Side-chain swaps in a minibinder against a sigma-70 region 2 protein

The target was an RNA polymerase sigma-70 region 2 domain-containing protein from unclassified Bacillota, or possibly one domain of it.

Target sequence: MKLEERVAEATNDKKLKNDLIGEYQNFILAAISKTLKRSVTTSDDEYIIAMMAFGDAIDGYNENKGNFLGFAKTVIRNRIIDSIRREAKHNSVPFSALEKENSDGETIEF

Starting binder sequence: LTYEQLRGMFDALDDPRLQRRVKRAFDRIRRLDRSGRIDEAISEARALIRELEEIYRRKPENSVLFSIPAMQALLRMLRRKAAQ

This is the structural model for those sequences.
Amino acid sequence: MKLEERVAEATNDKKLKNDLIGEYQNFILAAISKTLKRSVTTSDDEYIIAMMAFGDAIDGYNENKGNFLGFAKTVIRNRIIDSIRREAKHNSVPFSALEKENSDGETIEF
Amino acid sequence: LTYEQLRGMFDALDDPRLQRRVKRAFDRIRRLDRSGRIDEAISEARALIRELEEIYRRKPENSVLFSIPAMQALLRMLRRKAAQ
């Protein structure tokens, strides 16, 4: 019944893993939104990145990582940041312009 | 997002036959895109989305549901390329 027990079982059960991802959709969206400092929906590319990250967090979780949701939030944040850095290097966008909080939804660089 | 990342989303599909069909259709779309046949790639992506939506309607399972936003992301990628 504990979330961490469900996560451990989900590593060997696609249906349980899919059900966890579905159950935590709002958590996933909130983690993206906090990282990007703007609203997001399931129609954003970042949602796909974050879903993959949450699934990888399920597969990579163990008790040494603290509580699961804290671990998953970190995995999601890091994947979103990595995606932004990859896009910024490809597009040659100045990092200083990307580090500011921006209501326009521009990419964030660290 | 890359073709490899999106293709990996279909590993979530529980039904091995459906997974193979979706991956084959996805790979055909990739080949059309690589060949410069972008409008055909878009048409096939739309068709696969409609098929997945029908499958989900008949049996609402999260494994099928997640394939739909993955394909919608592919469609956005193709449309951005076509607009160039």

All structures and binding effects here were predicted by a model, and experiments might show something different.

In the M9V+D14E variant, predicted recognition of the target improved over the starting design. In the binder's first helix, V9 kept methionine's packing against target M51 and M52 but lost target I48. In the following loop, D14 had only grazed target K14, K15 and N18, whereas the longer E14 lay against both lysines and hydrogen-bonded to N18. That reach may have helped, though the swaps came together. This variant became the parent, the design on which further swaps were made.

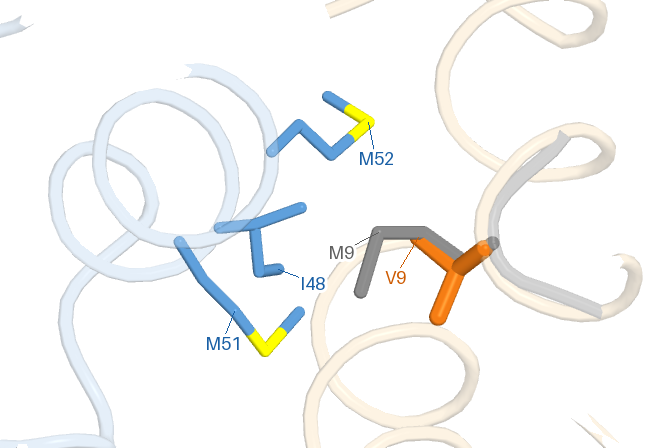
M9V near target I48, M51 and M52, with the old side chain in gray, the new one in orange and target residues in blue. Dashes in these pictures mark polar contacts in a single prediction; only those that persist from model to model count as bonds in the text.

Under D11L+A70S, the modelled interface became far weaker. Binder position 11, in the first helix, kept its backbone hydrogen bond to target K14, while S70 in the fourth helix brushed target M51 as well as I48. These small differences did not explain so large a loss, and the parent was kept.

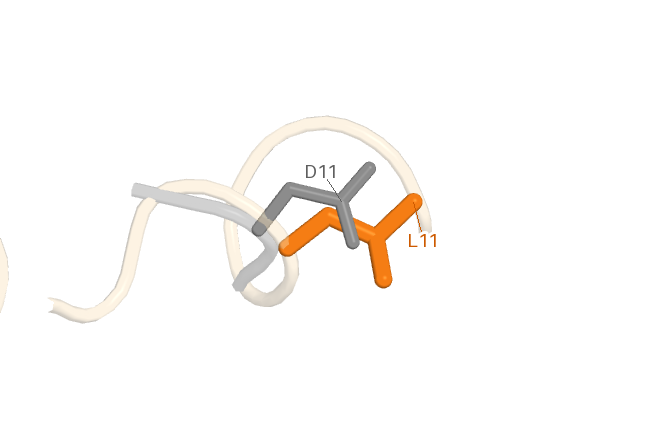
D11L, with no target residue near enough to be drawn.

S63V+F66I was predicted to weaken binding greatly. In the parent's fourth helix, S63 lightly touched target N18, and the F66 ring rested against target N18, I21, G22 and M51. The variant could not be placed reliably on the target, so its contacts were unknown. Two beta-branched residues may have suited the helix poorly, or isoleucine may have fitted badly in the ring's place. Neither swap was retained.

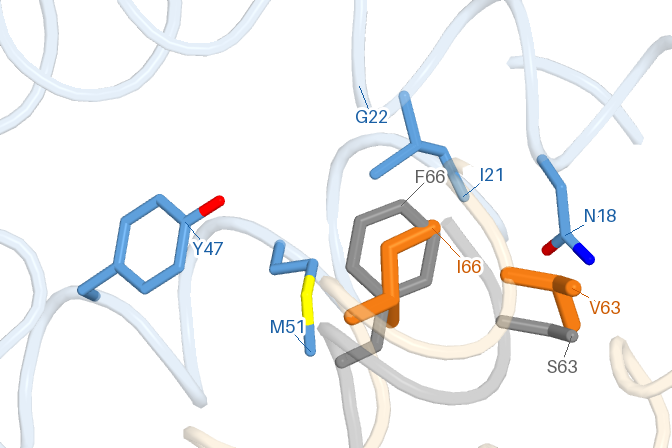
S63V+F66I with target N18, I21, G22, Y47 and M51.

With A73L, the binder was expected to hold the target less firmly. Alanine in the fourth helix had scarcely reached target D45 and I48. Leucine packed against both, but binder L1 lost its contact with D45. The added bulk may have crowded an acidic site better served by polar partners, and the swap was dropped.

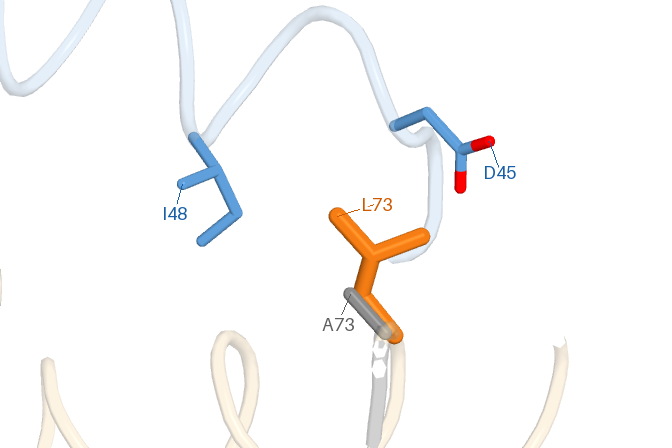
A73L beside target D45 and I48.

For L1M+E14Q, predicted affinity stayed about level with the parent's. At the binder's N-terminus, methionine covered target D45, I48 and I49 as leucine had. Binder Q14 reproduced glutamate's packing with target K14 and K15 and its hydrogen bond to N18, suggesting that a negative charge was dispensable there. The parent stayed as it was.

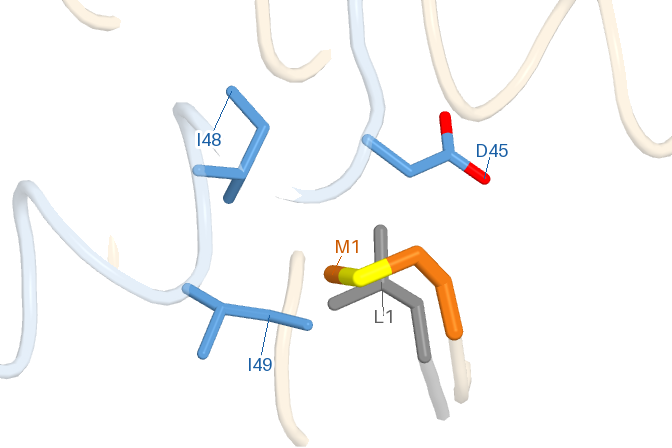
L1M beside target D45, I48 and I49.

In the L13V+Q19K variant, computed recognition was far poorer than in the parent. Binder loop position 13 lost its backbone hydrogen bond to target K14. In the binder's second helix, K19 put a positive charge near that same lysine, which glutamine had only skimmed. The lost bond, the repulsion or both could have been responsible, and the pair was discarded.

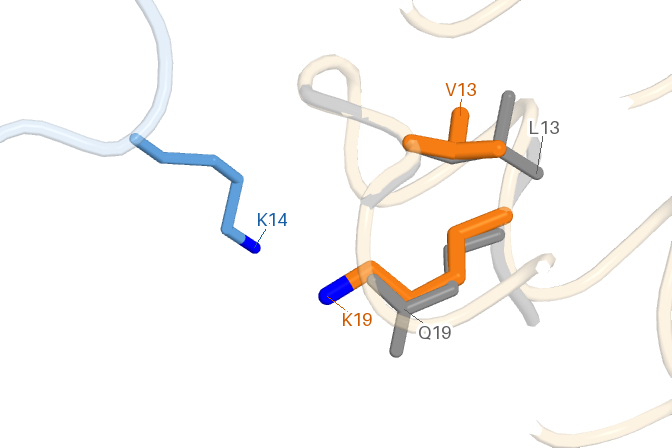
L13V+Q19K with target K14.

Under S63G+L65K, the predicted interface became stronger. In the binder's fourth helix, G63 touched target N18 as lightly as serine had, and K65 just reached target Q25, where leucine had lacked a steady partner. Binder E14 meanwhile lost its hydrogen bond to target N18. The contacts did not account for the gain. Both swaps passed into the new parent.

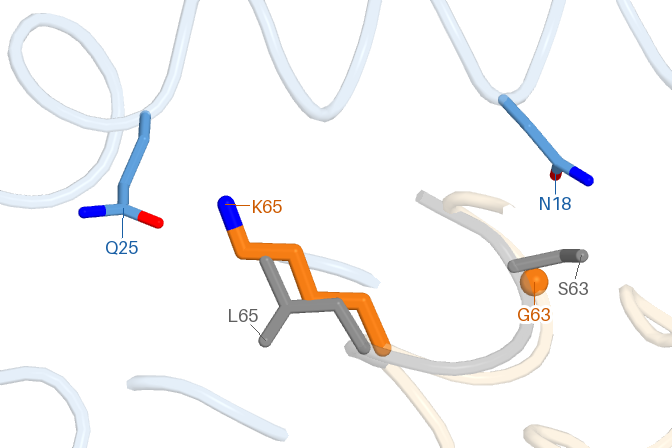
S63G+L65K with target N18 and Q25.

L13F+K65I weakened modelled binding. Binder F13 kept the loop's backbone hydrogen bond to target K14, while I65 gave up the faint contact with target Q25. This was consistent with position 65 preferring a long polar side chain to leucine or isoleucine, although the ring at position 13 could also have carried a cost. Neither swap was kept.

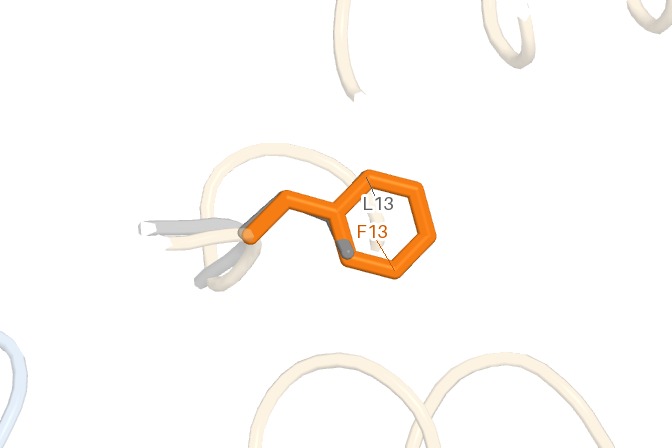
L13F, with no target residue within drawing distance.

With F66Y, the binder was predicted to hold the target less firmly. Tyrosine still lay against target N18, I21 and M51, and it hydrogen-bonded to the backbone of N18 and G22 while losing the packing on G22. Target I48 also lost binder P69 and gained binder L6 as a partner. Accommodating the hydroxyl may have shifted the binder and cost more than the new bonds repaid, so F66 stayed.

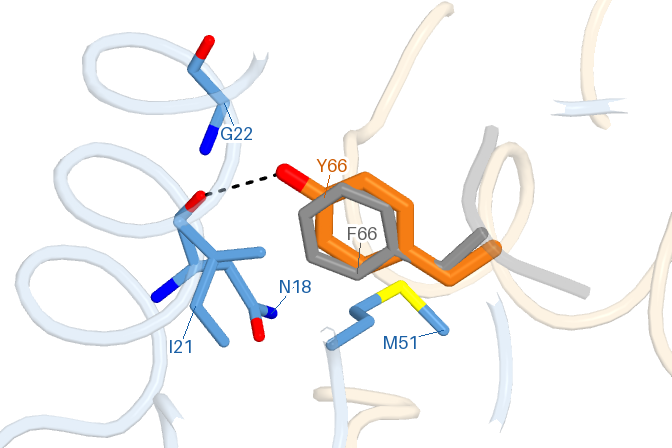
F66Y among target N18, I21, G22 and M51.

For R76E, computed affinity fell below the parent's. Arginine in the binder's fourth helix had formed a salt bridge with target D45 and a hydrogen bond to the backbone of target S43. Glutamate made no lasting contact, and target I48 again traded binder P69 for L6. Reversing the charge beside an aspartate was the likely cause, and R76 was retained.

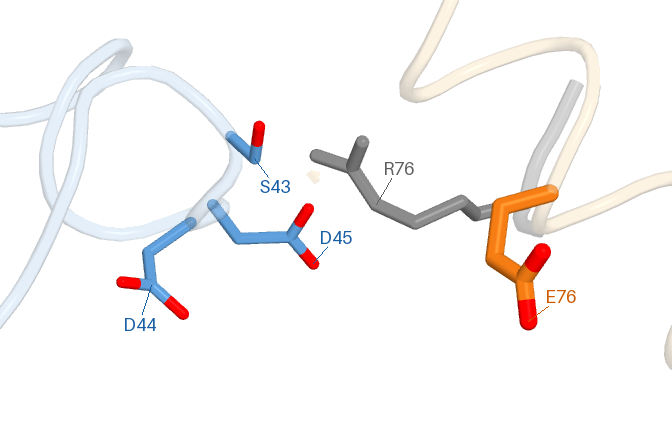
R76E near target S43, D44 and D45.

In the A12V+R76Q variant, predicted recognition was poorer than in the parent. Binder V12, in the first helix, preserved the backbone hydrogen bond to target N18, but Q76 lost arginine's links to target S43 and D45. Binder E14 regained its bond to N18, while binder V9 and P69 parted from target M51 and I48, respectively. A neutral residue thus seemed unable to replace R76 either, though A12V may have contributed. The parent was unchanged.

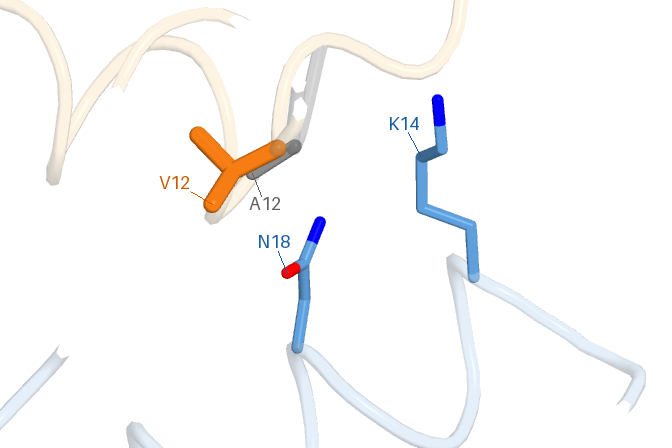
A12V near target K14 and N18.

Under F66L, the modelled interface became weaker. Leucine retained target N18, I21 and M51 but no longer reached G22, and binder P69 moved from target I48 to Y47. The smaller side chain probably covered this patch less fully than the flat ring, and it was not adopted.

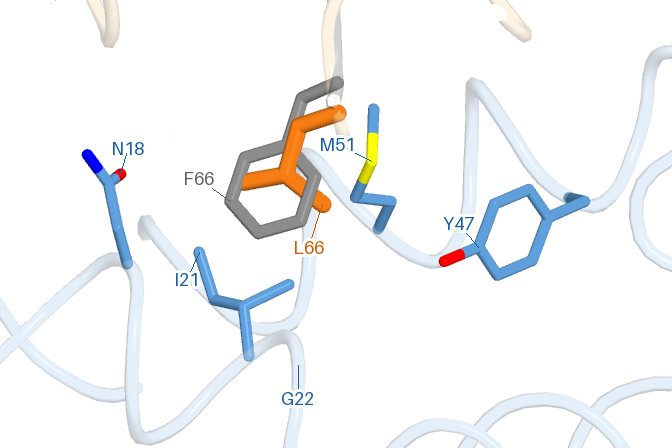
F66L with target N18, I21, G22, Y47 and M51.

E14D was predicted to weaken binding. Restoring aspartate in the binder's loop replaced packing against target K14 and K15 with glancing contacts to those lysines and N18. Since the charge was unchanged, this single swap pointed to side-chain length as the useful property. E14 remained in the parent.

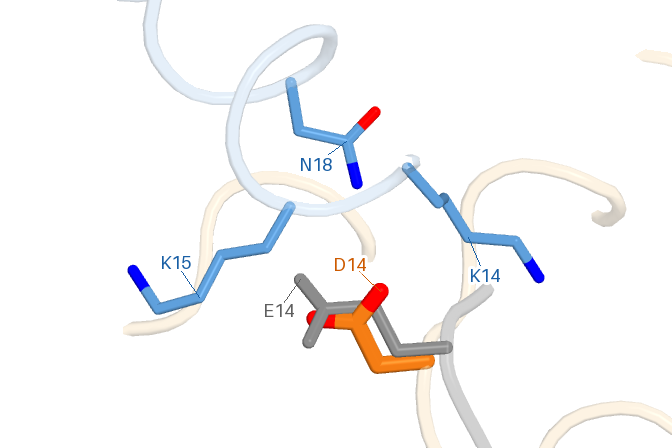
E14D beside target K14, K15 and N18.

With P69L, the binder was expected to hold the target more firmly. Proline in the fourth helix had rested on target I48, whereas leucine packed against the aromatic target residues Y47 and F110. Binder K65 also gained a hydrogen bond to target Q25. The new hydrophobic packing plausibly helped, and removing a proline may have steadied the helix. This variant became the parent.

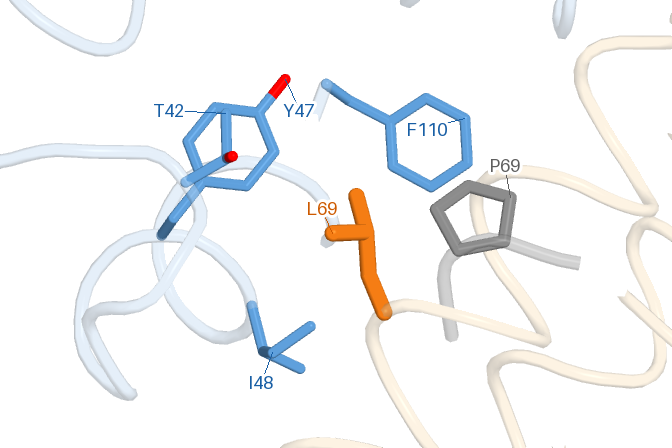
P69L with target T42, Y47, I48 and F110.

For Q72K, predicted affinity was about that of the parent. Lysine in the binder's fourth helix kept glutamine's hydrogen bond to the backbone of target I108 but lost the packing against target T107. Either hydrogen-bond donor appeared adequate, and the parent kept Q72.

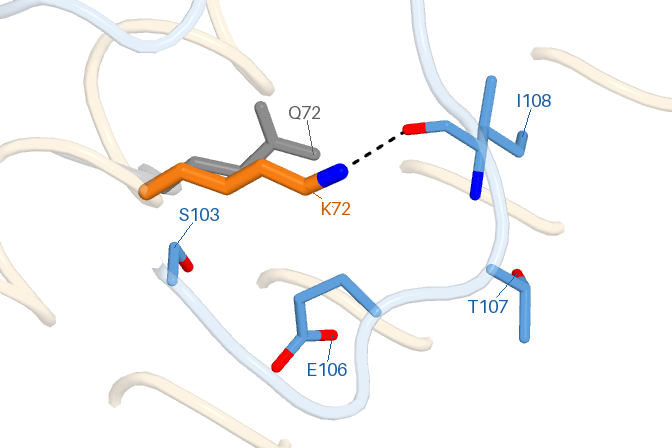
Q72K near target S103, E106, T107 and I108.

In the E53K+R80K variant, computed recognition roughly equalled the parent's. E53, in the binder's third helix, had packed against target I108 and hydrogen-bonded to its backbone. R80, in the fourth, had formed a salt bridge with target D45 and leaned on target F95. Neither lysine found a steady partner, so the contacts did not explain the tolerance. The swaps were not carried forward.

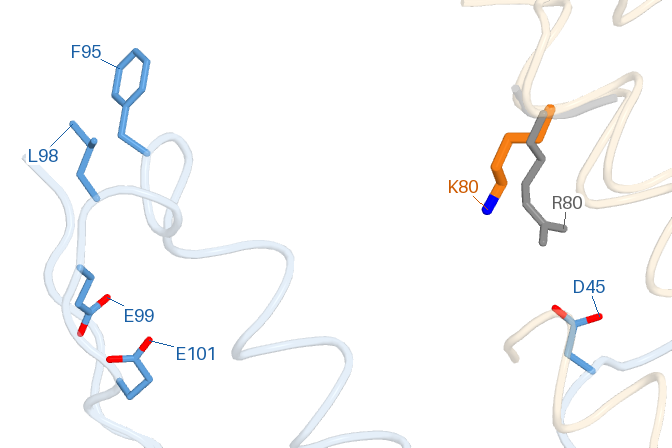
R80K with target D45, F95, L98, E99 and E101.

Under E14I+F66L, the predicted interface became neither clearly stronger nor clearly weaker. Binder I14 lay against target K14 and K15 as glutamate had, while L66 kept target I21 and M51 but lost N18 and G22. Binder N62 gained packing on target D19, and binder E61 hydrogen-bonded to target N18 while approaching the like-charged D19. F66L alone had been unfavorable in an earlier parent, so E14I, the shifted contacts or the presence of L69 may have offset it. The parent was kept.

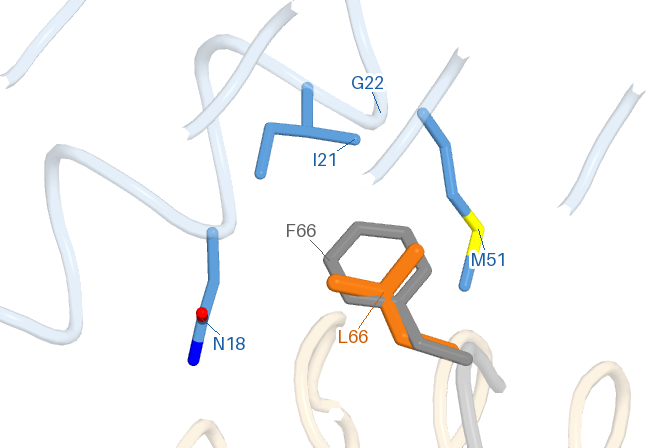
F66L among target N18, I21, G22 and M51.

The best design was therefore M9V+D14E+S63G+L65K+P69L, which was predicted to bind far better than the starting design, with a confidently modelled interface.

Final binder sequence: LTYEQLRGVFDALEDPRLQRRVKRAFDRIRRLDRSGRIDEAISEARALIRELEEIYRRKPENGVKFSILAMQALLRMLRRKAAQ

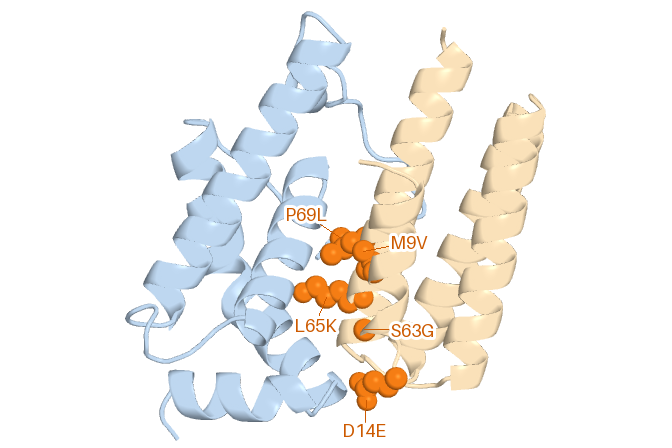
The whole final complex, with the target in pale blue, the binder in pale orange and the side chains that differ from the start as orange spheres.

The predictions favored an interface carried largely by the binder's fourth helix. It did best with phenylalanine at 66 against target N18, I21, G22 and M51, leucine at 69 against target Y47 and F110, and arginine at 76 facing target S43 and D45. Binder G63 and K65 were favored as a pair. Binder positions 11 to 13 supplied backbone hydrogen bonds to target K14 and N18, and position 14 appeared to need a side chain large enough to pack against target K14 and K15, whether charged or not. Binder positions 1, 53, 72 and 80 tolerated the swaps tried.

The predictions disfavored shortening binder position 14 to aspartate, putting tyrosine or, on its own, leucine at 66, enlarging 73 to leucine, and removing the positive charge at 76. The largest predicted losses came from D11L+A70S, S63V+F66I and L13V+Q19K, which were best avoided as pairs, since no variant separated their members.